Q: The target is the large ribosomal subunit protein bL25 from Cyanobacteriota.

Target sequence: MALTVETKKRPEGSKPKALRRAGFIPANLYGHNGRESISLVVDAKVVERLLKAAAVKKTEIELNIPELEWTGKTILQEVQIHPAKGTPYHISFLATAKG

Starting minibinder: SDEYDEYDIMDQFRQEYPYAMRKLEPRNYRIIRRLLRKGGEAEVRRVLERLENGKISADEAADELVEILKRKYR

Predicted structure:
Amino acid sequence: MALTVETKKRPEGSKPKALRRAGFIPANLYGHNGRESISLVVDAKVVERLLKAAAVKKTEIELNIPELEWTGKTILQEVQIHPAKGTPYHISFLATAKG
Amino acid sequence: SDEYDEYDIMDQFRQEYPYAMRKLEPRNYRIIRRLLRKGGEAEVRRVLERLENGKISADEAADELVEILKRKYR
């Protein structure tokens, strides 16, 4: 079965450090429409649970972006971990199909 | 305290050059971060811009990044 992840559009002009301090991880979605990329943020606690439950490039994740009325099947294409802190600082979702 | 580091510049690259960053592999990210620490942001941006615009392939971009690093490393 698929994991479901709720996301938000990343605020324009937002700084990644400020987002992380507020409890969000910068992210993006691509592969849904050619070369387009959507900038997102995901609650950091959701990301931590996701990384424990999902295999990078394998586990199907249903990604929801309510502000854009977009829902679709994705995978974790890439996860960037801070080497000293061991915490995620960026996540990429790759669209595979719409459900 | 942990601001201006190369990870924040990588975030800017993901927003400005989303296709290029998507095509590059994790080992390329490590090279980019090393170049950024050595002051090579402008050179990295030129490579990413050309990859983003389809003027070079991901393999060509990766090779160029390695060559730039070799020059910066002495």

A: Every structure and outcome here is a computational prediction, not a laboratory measurement.

Q: What does Asp8Glu, in the binder's first helix, do?

A: It is predicted to impair binding, so the starting design remains the incumbent. The mutation keeps the negative charge and lengthens the side chain by one carbon. Neither design can be placed reliably on the target, so there are no contacts to explain the difference.

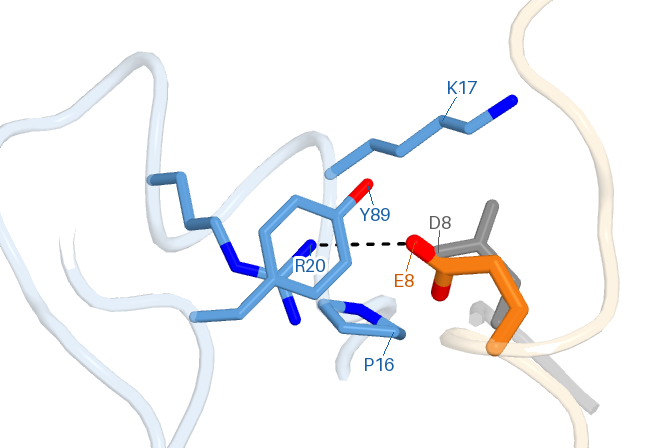
Asp8Glu, with the old side chain in gray, the new one in orange, and target Pro16, Lys17, Arg20 and Tyr89 in blue. In every panel, a dashed line is a polar contact in that particular model; the text goes by what most predictions agree on, which may be fewer bonds.

Q: And Tyr7Gly, one position earlier?

A: This variant is inferior by the score. Glycine removes an aromatic ring and tends to loosen a helix, and either could matter. The binder's position is still too uncertain to tell.

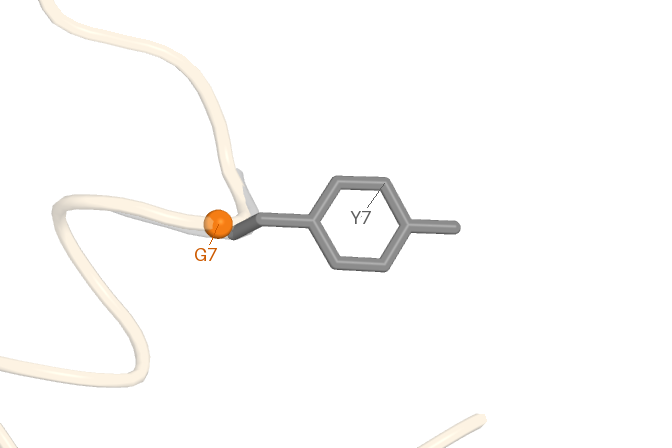
Tyr7Gly, with the old binder laid onto the new pose and no target residue near enough to draw.

Q: How does Glu3Asp fare, in the loop at the binder's start?

A: The predicted effect is about neutral, and the mutation is not kept. The shorter acid forms a salt bridge with target Lys85, whereas Glu3 has no dependable placement to compare it with. That new pairing brings no clear advantage.

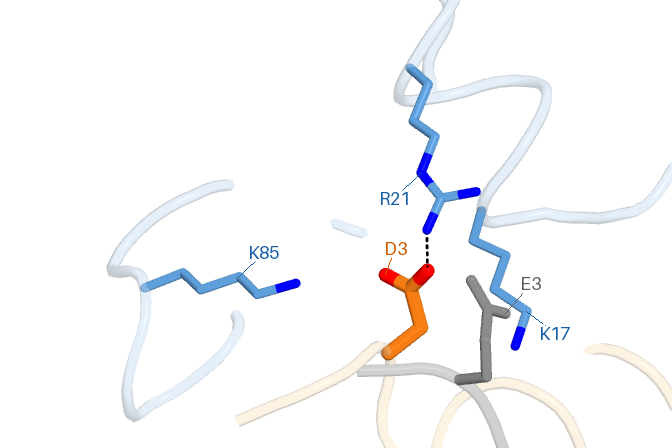
Glu3Asp, shown with target Lys17, Arg21 and Lys85.

Q: What about Arg22Phe, in the second helix?

A: It is predicted to improve binding, and this variant becomes the incumbent. Where the arginine design has no settled position, binder Phe22 rests against target Tyr30 and Leu94. An aromatic ring and a leucine make a largely nonpolar patch, which probably suits a phenyl ring better than a flexible, charged side chain.

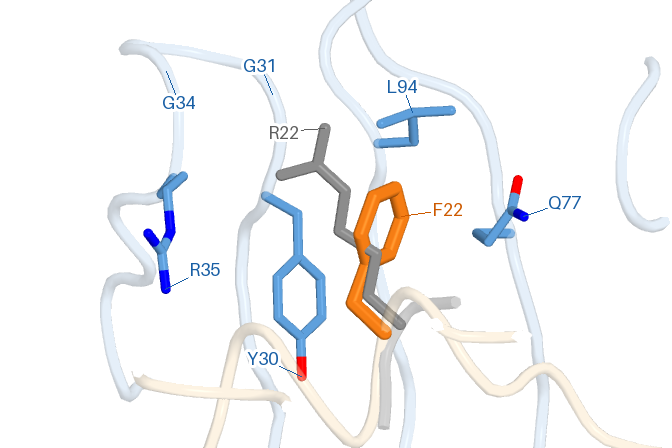
Arg22Phe among target residues including Tyr30, Arg35, Gln77 and Leu94.

Q: With Phe22 in place, what comes of Pro26Gly in the third helix?

A: The calculation favors it, so the incumbent now carries Arg22Phe/Pro26Gly. The proline lies against target Glu78, while the glycine makes a backbone hydrogen bond to that residue. Proline has no amide hydrogen to donate, so replacing it plausibly frees the backbone to engage the acid and leaves room for a closer approach.

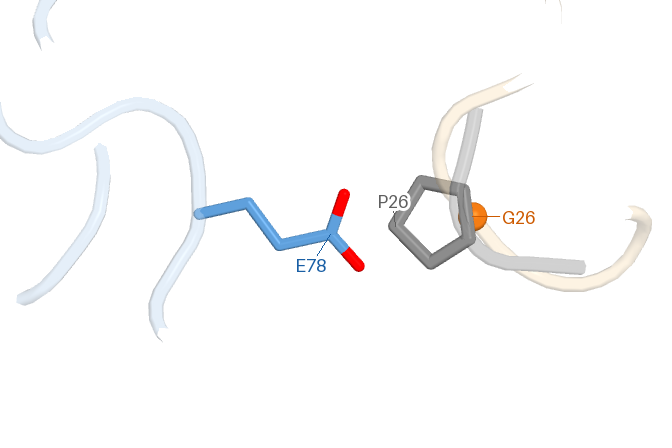
Pro26Gly beside target Glu78.

Q: Does Glu25Gln, in the loop just before it, change anything?

A: It is about level by the score, and Glu25 stays. Binder Glu25 sits near target Glu78, negative charge against negative charge. Glutamine removes that pairing, touches Glu78 and hydrogen bonds to target Ser92. The chemistry looks more comfortable, but the result suggests that the repulsion costs little overall.

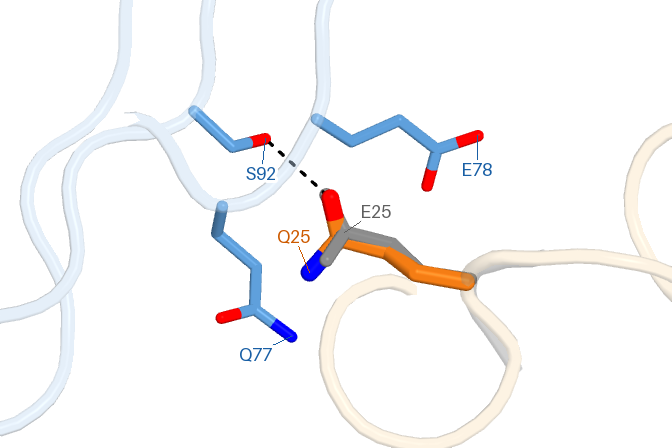
Glu25Gln with target Gln77, Glu78 and Ser92.

Q: And reversing the charge with Glu25Lys?

A: The predicted effect is negative. The lysine only grazes target Glu78 and forms no salt bridge with it. Elsewhere, binder Tyr29 gains contact with Glu78, while binder Asp8 loses contact with target Pro16. Placing an opposite charge nearby does not ensure that the two pair up.

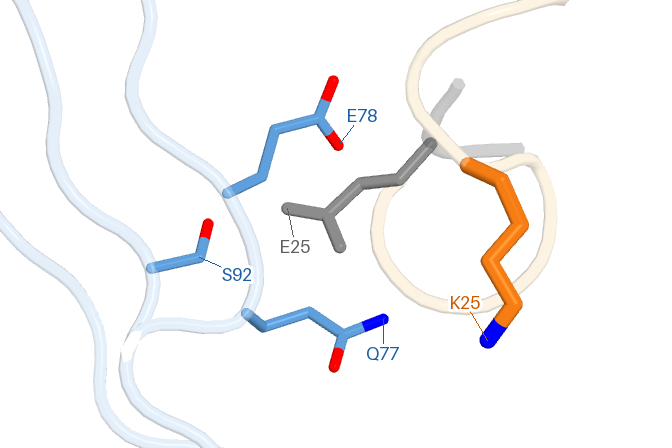
Glu25Lys with target Gln77, Glu78 and Ser92.

Q: What happens with Tyr19Gly, in the second helix?

A: It is disfavored by the calculation. Binder Tyr19 leans on target Arg35, which glycine hardly reaches. Binder Lys23 also ends up near the like charge of Arg35, and binder Asp8 loses its packing and salt bridge with target Lys17. The missing ring is a likely cause, though a more flexible helix may contribute.

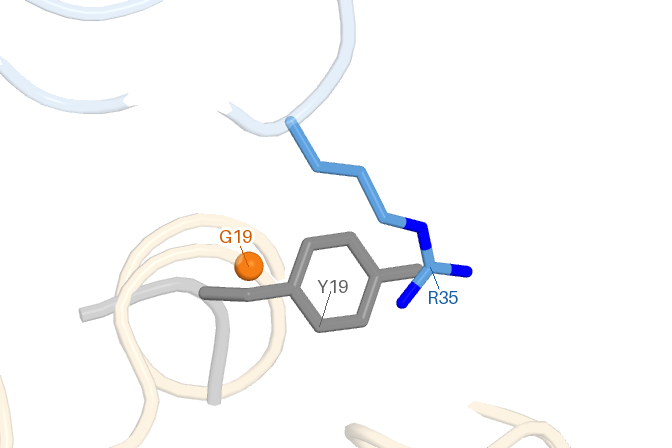
Tyr19Gly next to target Arg35.

Q: Back in the first helix, how does Tyr7Thr compare?

A: It is predicted to impair binding. In the incumbent, Tyr7 nestles against target His82, Pro83 and Tyr89, but threonine reaches only Tyr89. Binder Asp8 also loses its contact with target Pro16 and its salt bridge to target Arg20, and the hydrogen bond from binder Gly26 to target Glu78 disappears. A small, branched side chain seems unable to span this patch and keep the binder seated as before.

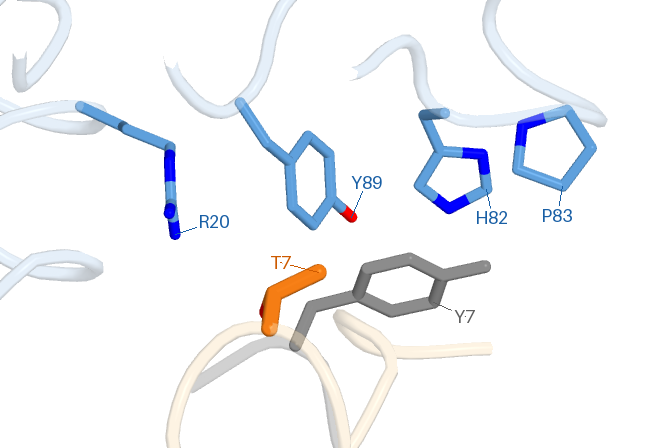
Tyr7Thr with target Arg20, His82, Pro83 and Tyr89.

Q: What does the calculation make of Asp8Ala?

A: It disfavors the mutation. Binder Asp8 touches target Pro16 and Lys17 and forms salt bridges with Lys17 and Arg20. Alanine has only a backbone hydrogen bond to target Tyr89 in their place. Although alanine is generally good for a helix, that apparently does not make up for removing an acid from a positively charged part of the target.

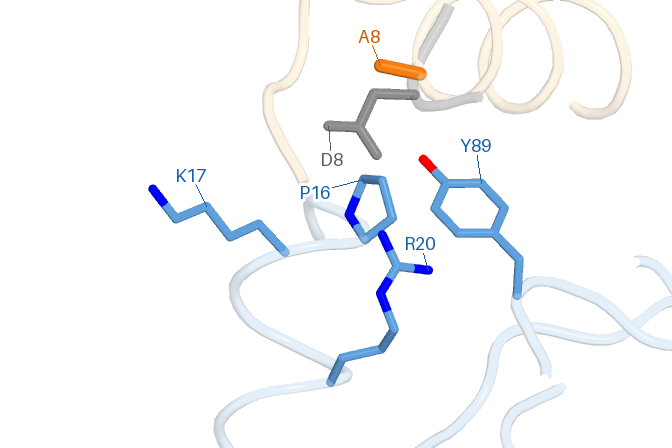
Asp8Ala with target Pro16, Lys17, Arg20 and Tyr89.

Q: How about an acid in the second helix, Tyr19Glu?

A: The variant is inferior by the score. Like the tyrosine, glutamate lies against target Arg35, and it even adds a salt bridge, so the contacts alone do not explain the result. Taken with Tyr19Gly, it suggests that a broad ring against the arginine is worth more here than a complementary charge.

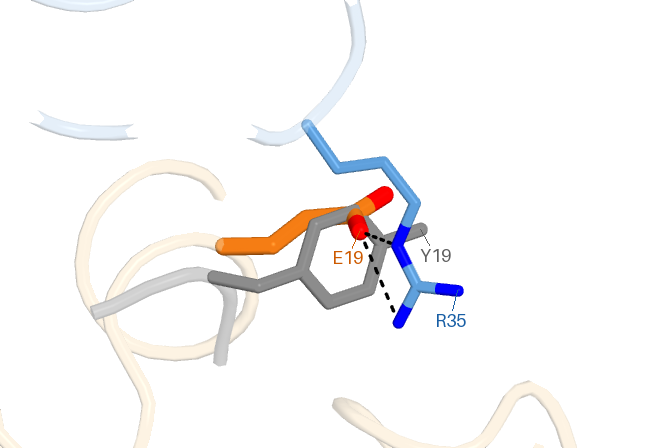
Tyr19Glu next to target Arg35.

Q: What is the effect of Met10Lys, in the first helix?

A: The predicted effect is negative. Binder Met10 has no consistent contact with the target. Lysine gains a hydrogen bond to target Tyr89, but binder Arg14 loses its own to target His90. The exchange may be a poor one, and a new positive charge one helical turn from Arg14 could disturb that side chain.

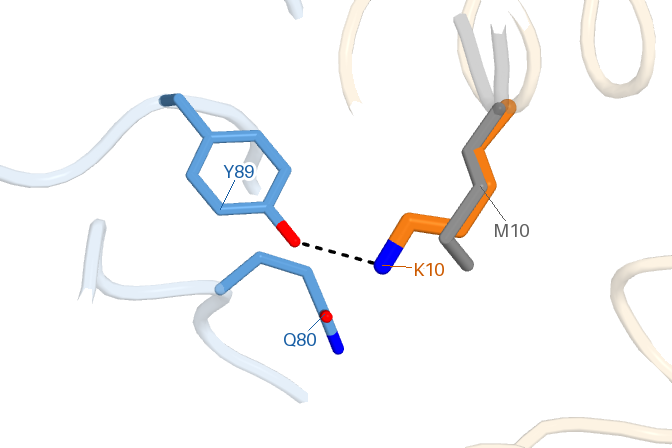
Met10Lys with target Gln80 and Tyr89.

Q: And Tyr29Ala, in the third helix?

A: Predicted binding is essentially unchanged, so Tyr29 is retained. The tyrosine contacts target Gln80, whereas alanine contacts target Glu78, and the surroundings rearrange. Binder Tyr7 picks up Gln80, binder Arg33 forms a salt bridge with Glu78, and binder Gly26 moves its backbone hydrogen bond from Glu78 to target Lys57. Binder Asp8 loses its packing against target Pro16 and Lys17. The gains and losses appear to cancel.

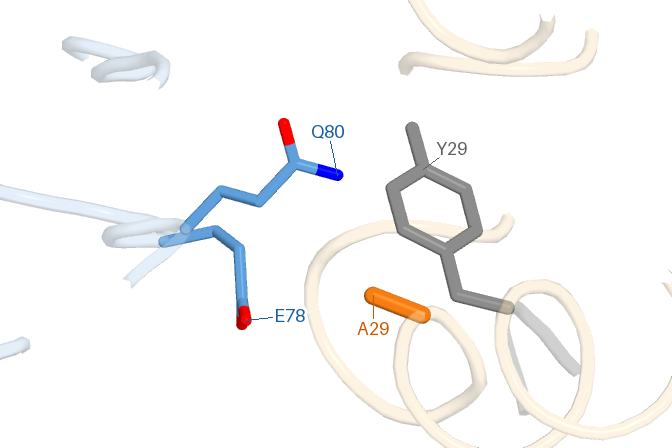
Tyr29Ala with target Glu78 and Gln80.

Q: What if the mutation removes only a hydroxyl, as in Tyr7Phe?

A: The calculation has no real preference, and the incumbent stands. Phenylalanine covers target His82, Pro83 and Tyr89 as tyrosine does, though binder Asp8 slips off target Pro16. Set beside the glycine and threonine variants, this points to the ring as the useful part of binder residue 7, with the hydroxyl dispensable.

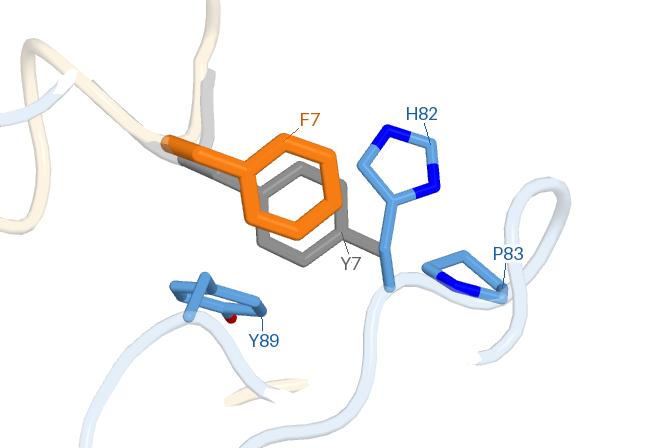
Tyr7Phe with target His82, Pro83 and Tyr89.

Q: How does the reversion Phe22Arg fare now that Gly26 is present?

A: It is predicted to impair binding. Arginine still reaches target Tyr30 but lacks the phenylalanine's contact with target Leu94. This agrees with the earlier comparison and supports the idea that the position needs a nonpolar group able to cover both residues.

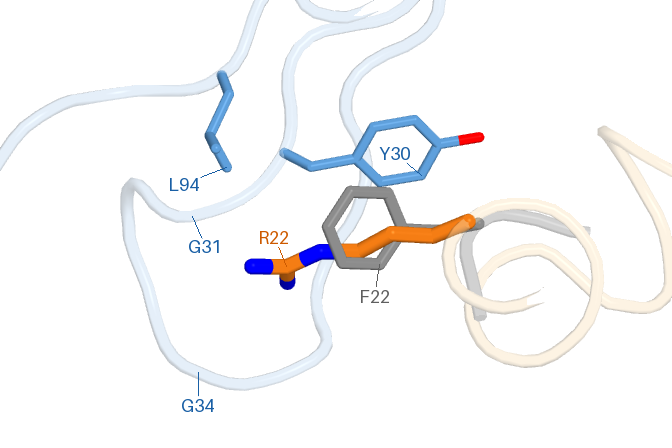
Phe22Arg with target Tyr30, Gly31, Gly34 and Leu94.

Q: What about Asp11Glu, in the first helix?

A: It is inferior by the score. Binder Asp11 forms a salt bridge with target Arg10 and touches target Pro16. Glutamate keeps both and also reaches target Pro26 and His90, so no lost contact accounts for the outcome. Perhaps the longer acid is crowded, or pays a price for being partly shielded from water.

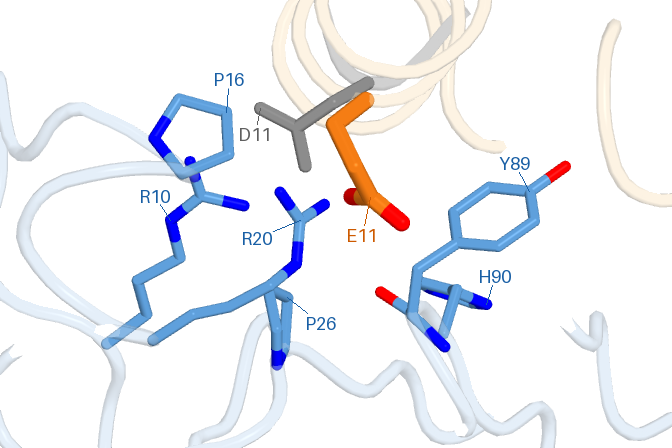
Asp11Glu among target residues including Arg10, Pro16, Pro26 and His90.

Q: And a bulky nonpolar replacement, Asp8Leu?

A: The calculation disfavors it. Leucine gives up the aspartate's contacts with target Pro16, Lys17 and Arg20 and merely brushes target Tyr89. Binder Asp11 switches its salt bridge from target Arg10 to Arg20, and binder Arg14 loses its hydrogen bond to target His90. Alanine and leucine both imply that charge matters at position 8. The earlier glutamate variant hints that length does too, although its placement is uncertain.

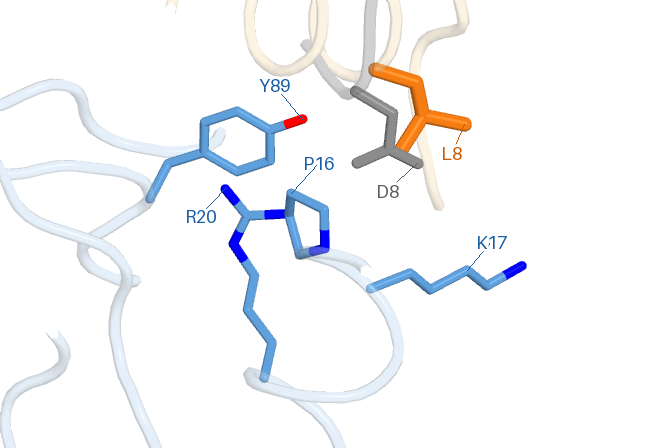
Asp8Leu with target Pro16, Lys17, Arg20 and Tyr89.

Q: Further along that helix, what does Arg14Phe do?

A: It is predicted to improve binding by a large margin, and it joins Arg22Phe/Pro26Gly in the incumbent. Arginine both touches and hydrogen bonds to target His90, while phenylalanine keeps only the packing. Around it, binder Gln15 gains contact with target Arg10, the backbone of binder Pro18 hydrogen bonds to target Tyr30, and binder Arg33 hydrogen bonds to target Tyr89. Binder Asp8 gives up its packing against target Lys17 and its salt bridge to target Arg20. The ring may fit against the histidine in a way that lets the wider interface settle.

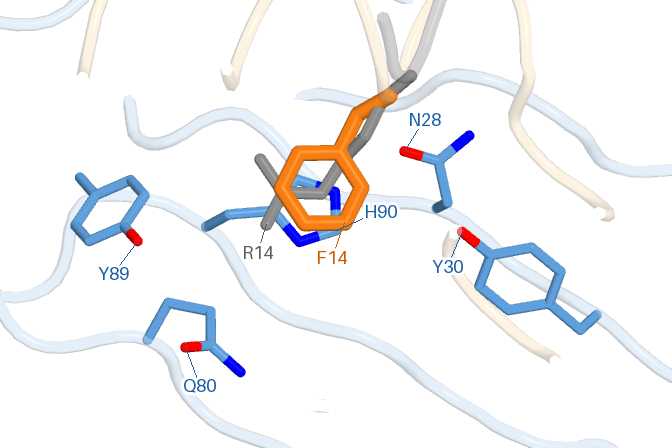
Arg14Phe with target Asn28, Tyr30, Gln80, Tyr89 and His90.

Q: How does Phe14Ile compare at the same position?

A: The predicted effect is strongly negative, and Phe14 stays. Isoleucine also touches target His90, so the identity of the partner does not explain the gap. Being nonpolar is evidently not enough. A flat aromatic face probably matches the histidine better than a short, branched side chain does.

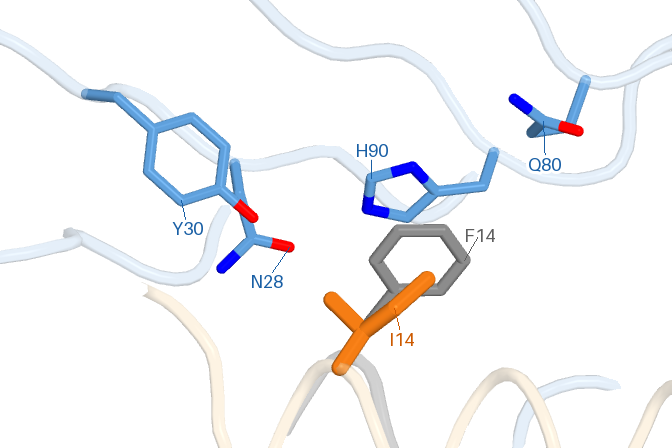
Phe14Ile with target Asn28, Tyr30, Gln80 and His90.

Q: Which design is best overall?

A: The one carrying Arg14Phe/Arg22Phe/Pro26Gly. It is far superior to the starting design by the score, and its interface is predicted with confidence.

Final sequence: SDEYDEYDIMDQFFQEYPYAMFKLEGRNYRIIRRLLRKGGEAEVRRVLERLENGKISADEAADELVEILKRKYR

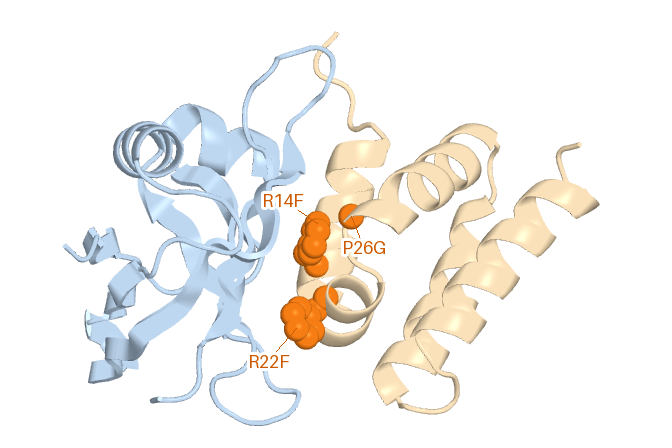
The whole final complex, with the target in pale blue, the binder in pale orange, and Arg14Phe/Arg22Phe/Pro26Gly marked by orange spheres.

Q: What does this target want from a binder?

A: The predictions favor aromatic side chains along the binder's first two helices. Phe14 against target His90 has the largest effect. Phe22 covers target Tyr30 and Leu94, Tyr19 lies against target Arg35, and either tyrosine or phenylalanine at position 7 spans target His82, Pro83 and Tyr89.

They also favor short acids facing the target's basic residues: Asp11 for target Arg10, and Asp8 near target Lys17 and Arg20. Both preferences come from designs without Phe14, and Asp8 is not among the final design's steady contacts, where binder Asp2 pairs with Lys17. At binder position 26, glycine is preferred to proline, with its backbone bonding to target Glu78. Positions 25 and 29 are more forgiving, accepting glutamine and alanine respectively.

The calculations argue against trading the rings at 7, 14, 19 and 22 for small, branched or charged side chains, against lengthening the acids at 8 and 11 or making position 8 nonpolar, and against lysine at 10 or 25. An added salt bridge or hydrogen bond is not enough to improve predicted binding, so each mutation is best judged by what happens across the whole interface.